# Nanobody changes at a helical site on an osmotin-like protein

A histidine on one of the target's helices sat at the heart of this site, ringed by framework and CDR side chains of a 122-residue nanobody. The target was an osmotin-like protein from a flowering plant, possibly a single domain of it. All structures and outcomes came from computational prediction, and none was measured.

Target sequence: MAKTTSPLTAVSLVDGFNVPMTVTPHEGKGQCPVVGCRADLLATCPERLQLRSPHGHGPVIACKSGCEAFGTDELCCRNHYNSPQTCRASSYSEFFKHSCPSTFTYAHDNPSLMHECSSPRELKVIFCH

Starting nanobody: QVQLVESGGGLVQAGGSLRLSCAASGSGLTLFSMGWYRQAPGKQRELVAVINFKGTTNYADSVEGRSTISSDNAKNTVYLQLSSLKPEDTAVYYCNALYIDPSEGNDLKSYWGQGTQVTVSS

The two are predicted to dock like this:
Amino acid sequence: MAKTTSPLTAVSLVDGFNVPMTVTPHEGKGQCPVVGCRADLLATCPERLQLRSPHGHGPVIACKSGCEAFGTDELCCRNHYNSPQTCRASSYSEFFKHSCPSTFTYAHDNPSLMHECSSPRELKVIFCH
Amino acid sequence: QVQLVESGGGLVQAGGSLRLSCAASGSGLTLFSMGWYRQAPGKQRELVAVINFKGTTNYADSVEGRSTISSDNAKNTVYLQLSSLKPEDTAVYYCNALYIDPSEGNDLKSYWGQGTQVTVSS
């Protein structure tokens, strides 16, 4: 696992979405905003990203990322596409960005979405607001 | 194919306001959302504000409290009102639309306008 050289907080939708979630750092130093996605993306999930239960016949239970849905190197930022210069936003990552602007939506998204929050005494995670 | 026409950019003094417009045209399209991004020289394009087909809006932290996005669905047009402008708001502002063209299947597509320059002087 790669190791960062500074404490960071970020929320990633690179692997998709199934429930609203926020993370609140308490008593940290630096930039410690609430991060995450409060939107219910299942209600607006594009058809080709939908995961339905049971066995594809029921309600939408998750909204896959483009990588998860299609598995291509370009959408997954793999191999030739494994750099900020070669992996760019797609229409699928833009869907997530439009709904949750402060999240990573593909693997080489803008690093400024990471916040330098050091030594929080608590990270409060809330699901399903 | 969709076309997007931006307008309303220009030179403005710090503390001033601008209203950007983006009119979408094209036949038979299903629009998911429209929004505004901006790109300052030497920086990556970043989201500013977006409104989706349900009327839900989202804003970047850097403009929250200083911006309002709205839509006129009869004209397929979205508006971005920017106020309390700062020199760091100087950028090319791009309209973006996410859509499906049913004649081309059900893939989600993205289209970008040509951009409109906003320059905020100190």

Numbering ran sequentially along each chain, without an antibody scheme. The histidine was target H98, contacted by binder S33, Y37, L47, V50, N58, N96 and L98. Nearby, the binder's CDR1 and CDR2 met target P46 and T44, while CDR3 reached target E47, R48 and the helix bearing S91, Y92, E94 and F95. Each candidate was made from the best design so far, the incumbent, and compared with it. All changes were to the binder.

## 1. K54→R

The prediction placed K54→R level with the incumbent. In CDR2, arginine rested against target T44 as lysine had, consistent with one long, basic side chain standing in for another. Binder L47 lost touch with target K97 and H98 at no evident cost. The starting design stayed.

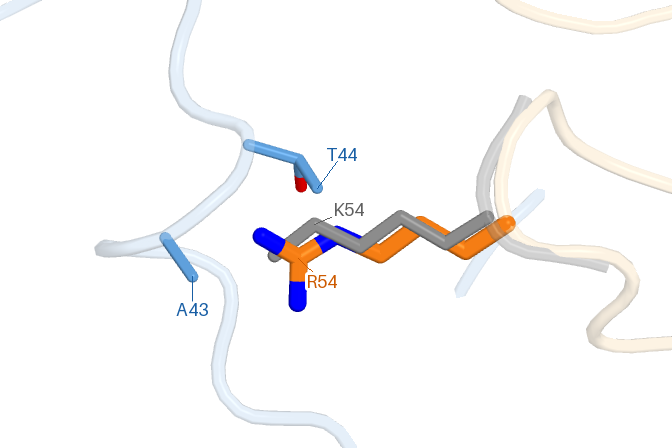
K54→R beside target A43 and T44, with the old side chain gray, the new one orange and target residues blue. The close-ups each come from a single predicted structure, whose polar contacts are dashed; the discussion ignores those that don't recur across predictions.

## 2. N106→Y

With N106→Y in place, the binder was predicted to fall far short of the incumbent. This CDR3 asparagine had hydrogen-bonded to target E47 and lain against R48. The tyrosine candidate had no reliable docking arrangement, so its contacts could not be read. A bulky ring may have been a poor fit beside these charged residues.

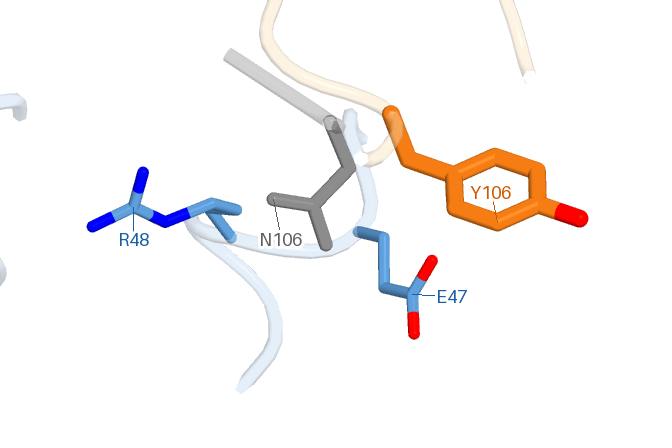
N106→Y with target E47 and R48.

## 3. F32→W

Against the incumbent, F32→W won on predicted affinity. The CDR1 phenylalanine had touched only target P46. Tryptophan kept that contact, reached target T44 and F95, and hydrogen-bonded to the T44 backbone. Its larger ring carries an NH donor that phenylalanine lacks, which may have helped. This candidate became the incumbent.

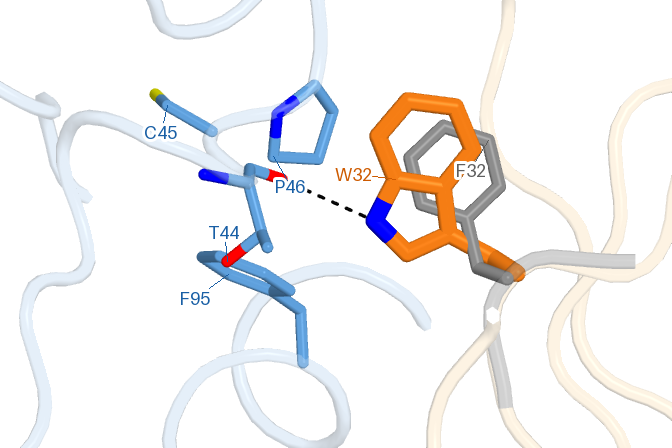
F32→W among target T44, C45, P46 and F95.

## 4. N106→D

N106→D was computed to bind about as well as the incumbent. Aspartate replaced the hydrogen bond to target E47 with a salt bridge and packing against R48, but also brought its negative charge close to E47. Attraction and repulsion plausibly cancelled. Binder W32 also stopped packing against target T44. N106 was retained.

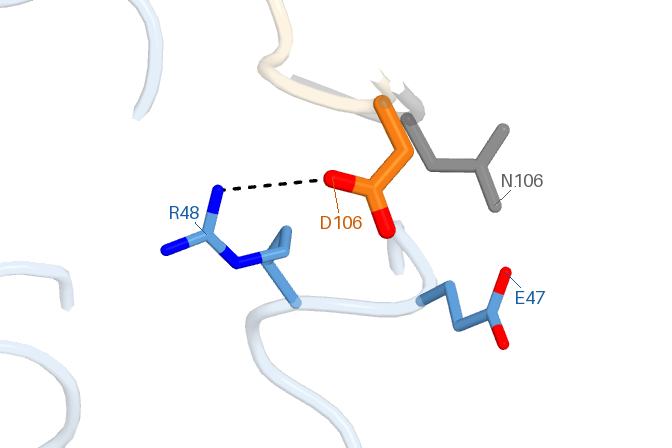
N106→D near target E47 and R48.

## 5. N58→E/N106→Y/D107→E

With N58→E/N106→Y/D107→E, the binder was expected to underperform by a wide margin, and no dependable complex emerged. In CDR2, N58 had hydrogen-bonded to the backbone of target H98 and S99 and touched P101. In CDR3, N106 had bonded to target E47, and D107 had formed a salt bridge with R48. The tyrosine had already done badly alone, so little could be concluded about either glutamate.

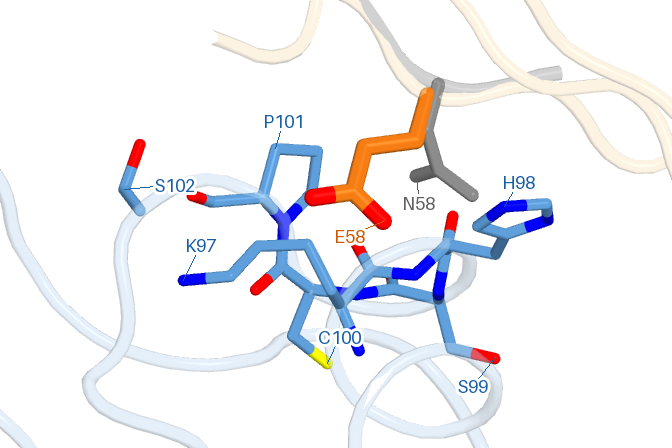
N58→E, overlaid on the earlier design's pose, with target K97, H98, S99, C100, P101 and S102.

## 6. N106→L

N106→L lost to the incumbent on predicted affinity. Leucine leaned on target R48 but gave up the hydrogen bond and packing with E47. Though close to asparagine in size, it has no polar group to offer either charged neighbor, which probably accounted for the drop.

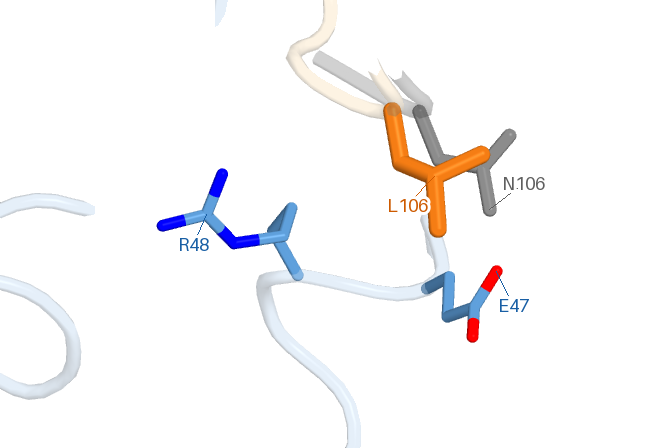
N106→L beside target E47 and R48.

## 7. W32→Q/N96→K/N106→H

Modelling put W32→Q/N96→K/N106→H far below the incumbent. The original residues had supplied hydrogen bonds to the target's T44 backbone, H98 and E47, respectively. With three parts of the interface altered and no trustworthy pose, the loss could not be assigned to one change.

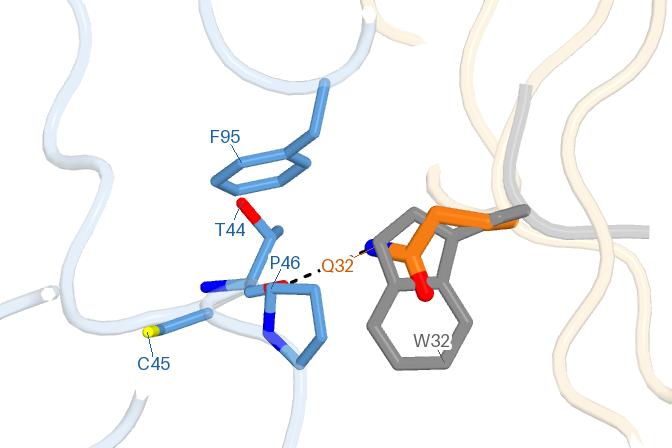
W32→Q with target T44, C45, P46 and F95.

## 8. K54→S

Carrying K54→S, the binder was predicted to underperform the incumbent. Serine made no lasting contact where lysine had met target T44. Binder F53 also lost T44, W32 lost its bond to the T44 backbone, and L47 lost target H98. Since arginine had been tolerated, a long side chain here may have helped seat the neighboring loops.

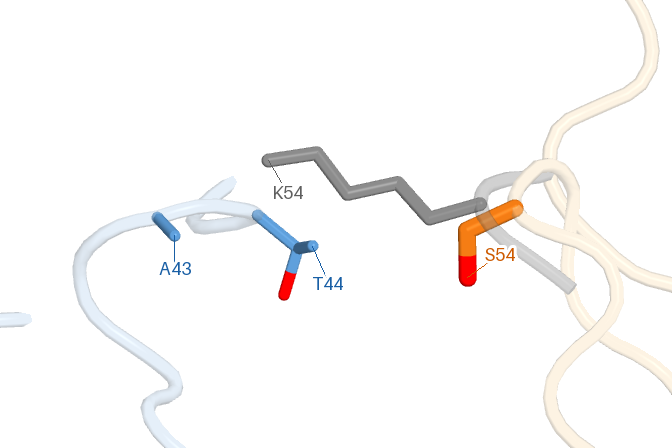
K54→S near target A43 and T44.

## 9. V50→F/L98→G/L108→H

V50→F/L98→G/L108→H lost heavily on predicted affinity and had no credible pose. Binder V50 had packed against target H98, and binder L98 against target S91, E94, F95 and H98. Binder L108 had covered target P46, S91 and Y92, with a backbone hydrogen bond to S91. Adding bulk, removing a side chain and introducing polarity all at once probably disrupted this nonpolar packing, though their separate effects were unknown.

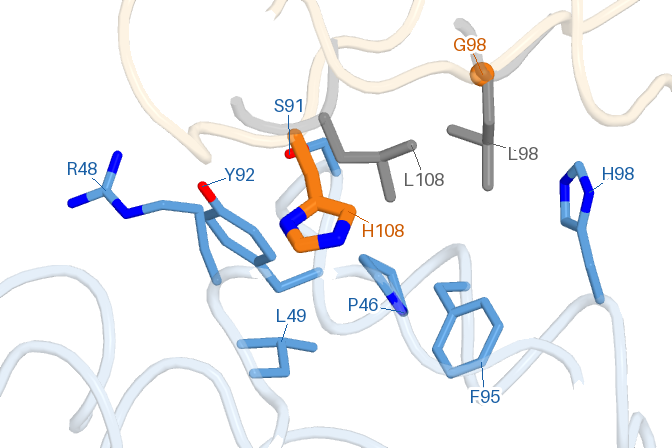
L108→H/L98→G, overlaid on the earlier design's pose, with target P46, R48, L49, S91, Y92, F95 and H98.

## 10. N106→Y

The computed ranking placed N106→Y, now alongside W32, below the incumbent. The tyrosine held no persistent contact with the target, and asparagine's bond to target E47 was gone. Taken with the leucine and aspartate candidates, this suggested that position 106 suited a compact polar residue able to engage one of the nearby charges.

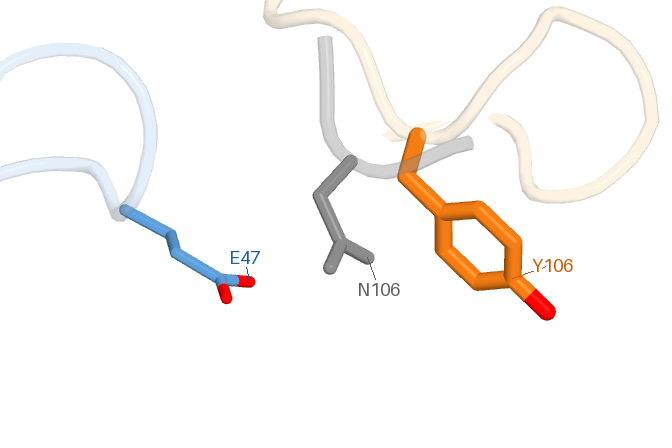
N106→Y next to target E47.

## 11. L98→F

With L98→F alone, the binder was predicted to trail the incumbent badly, and its placement on the target was uncertain. This CDR3 leucine had nestled against target S91, E94, F95 and H98. Phenylalanine is also hydrophobic, so the likely problem was shape: a larger, rigid ring in a space that fitted a branched chain.

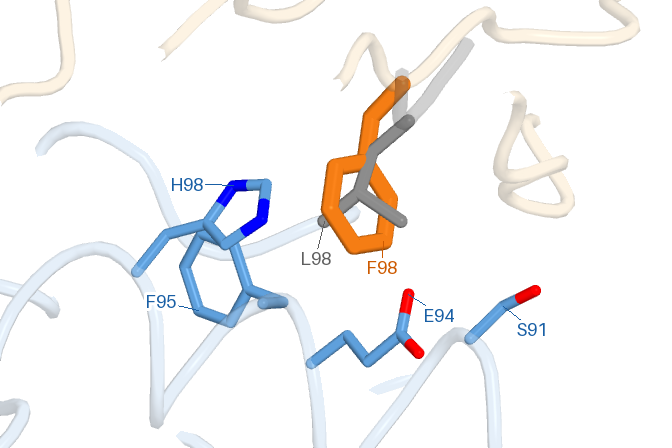
L98→F among target S91, E94, F95 and H98.

## 12. W32→I

Against the incumbent, W32→I roughly tied on predicted affinity. Isoleucine kept none of tryptophan's contacts with target T44, P46 and F95. Binder F53 and K54 also lost target T44, and L47 lost target H98. The contacts did not explain the tie, which cautioned against treating tryptophan's interactions as essential. W32 stayed.

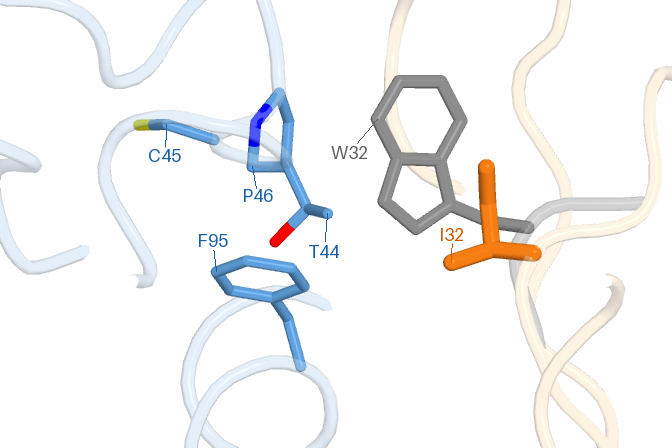
W32→I with target T44, C45, P46 and F95.

## 13. K54→N/N96→Y/D107→K

K54→N/N96→Y/D107→K was computed to bind far less well than the incumbent, with no convincing pose. The changes replaced a contact with target T44, a hydrogen-bond partner of target H98 and the salt-bridge partner of target R48. Charge reversal beside R48 and crowding at H98 were both plausible causes, but neither was isolated.

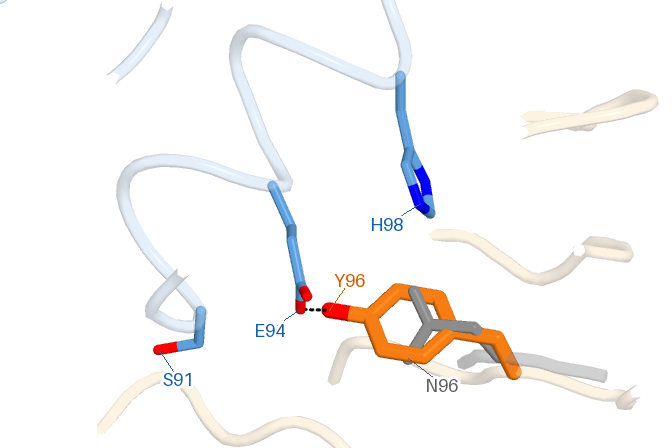
N96→Y beside target S91, E94 and H98.

## 14. G105→R

With G105→R in place, the binder was predicted to outbind the incumbent. The CDR3 glycine had made no stable contact. Arginine sat near the like charge of target R48, and binder L47 lost target K97 and H98, so the contacts offered no reason for the gain. This candidate became the incumbent, carrying W32 and R105.

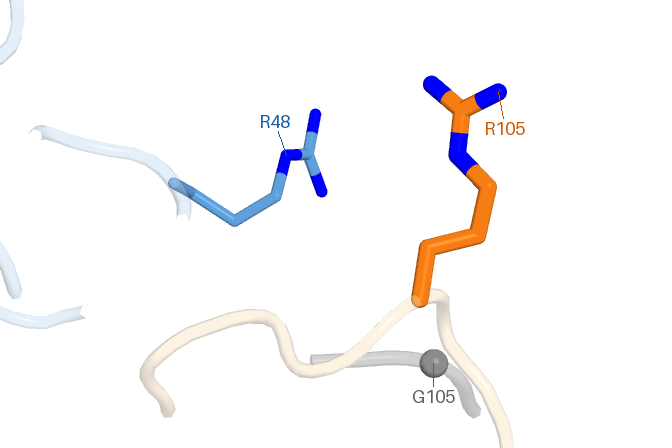
G105→R near target R48.

## 15. W32→Q/N58→T/N96→H

W32→Q/N58→T/N96→H beat the incumbent on predicted affinity. Q32 kept the hydrogen bond to the target's T44 backbone without tryptophan's packing. T58 kept the bond to the target's H98 backbone and the P101 contact, and added packing against H98 and S99. H96 bonded to and packed against both target E94 and H98, where asparagine had bonded only to H98. Binder L47 regained target K97 and H98, while W112 lost target E94.

Fuller engagement around target H98 may have driven the gain, but no change could be credited alone. Q32 had also appeared in candidate 7, so it was evidently tolerable in different company. All three changes were kept.

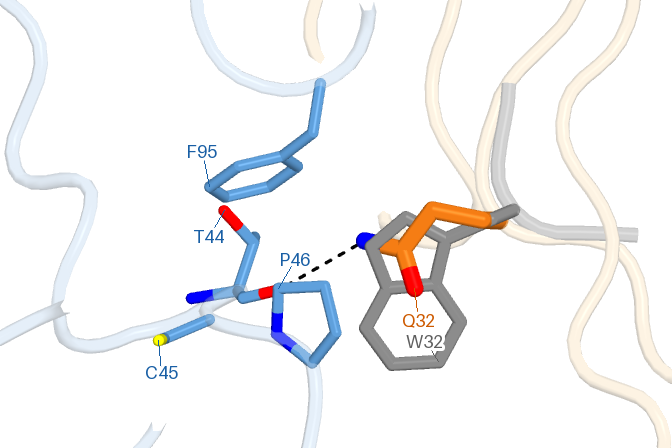
W32→Q among target T44, C45, P46 and F95.

## The resulting design

Candidate 15 was the best overall, differing from the start by F32→Q/N58→T/N96→H/G105→R. It was predicted to bind far better than the starting nanobody, with a confidently modelled interface. That interface also included hydrogen bonds from binder Q44 to target N110 and from binder D107 to target Y92.

Final nanobody: QVQLVESGGGLVQAGGSLRLSCAASGSGLTLQSMGWYRQAPGKQRELVAVINFKGTTTYADSVEGRSTISSDNAKNTVYLQLSSLKPEDTAVYYCHALYIDPSERNDLKSYWGQGTQVTVSS

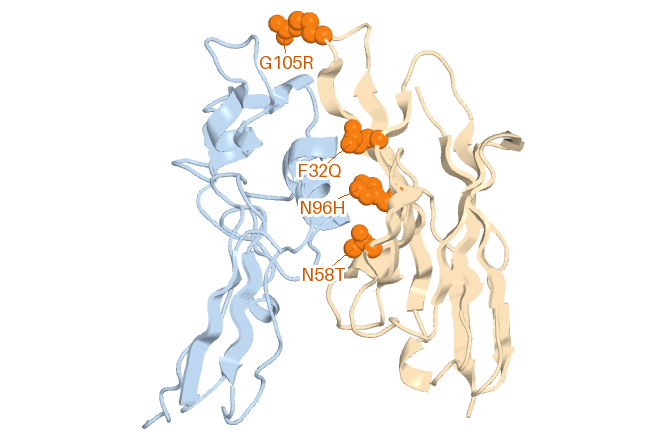
The final complex, with the target pale blue, the binder pale orange and side chains that differ from the start as orange spheres.

## What the predictions favored

The predictions favored surrounding target H98 with hydrogen-bonding residues (binder S33, T58 and H96) and close packing (binder Y37, L47, V50 and L98). Binder L98 and L108 supplied aliphatic cover around target S91, while H96 and S110 paired with target E94. Near target T44, a long side chain suited binder position 54, and position 32 accepted several chemistries. At target E47 and R48, the preference was for asparagine or aspartate at binder 106, with acidic D107 alongside and, for unexplained reasons, arginine at 105.

The single changes to avoid were phenylalanine at binder 98, leucine or tyrosine at 106, and serine at 54. Replacements at binder 50, 107 and 108 fared poorly only in combinations, which left their individual tolerance unresolved.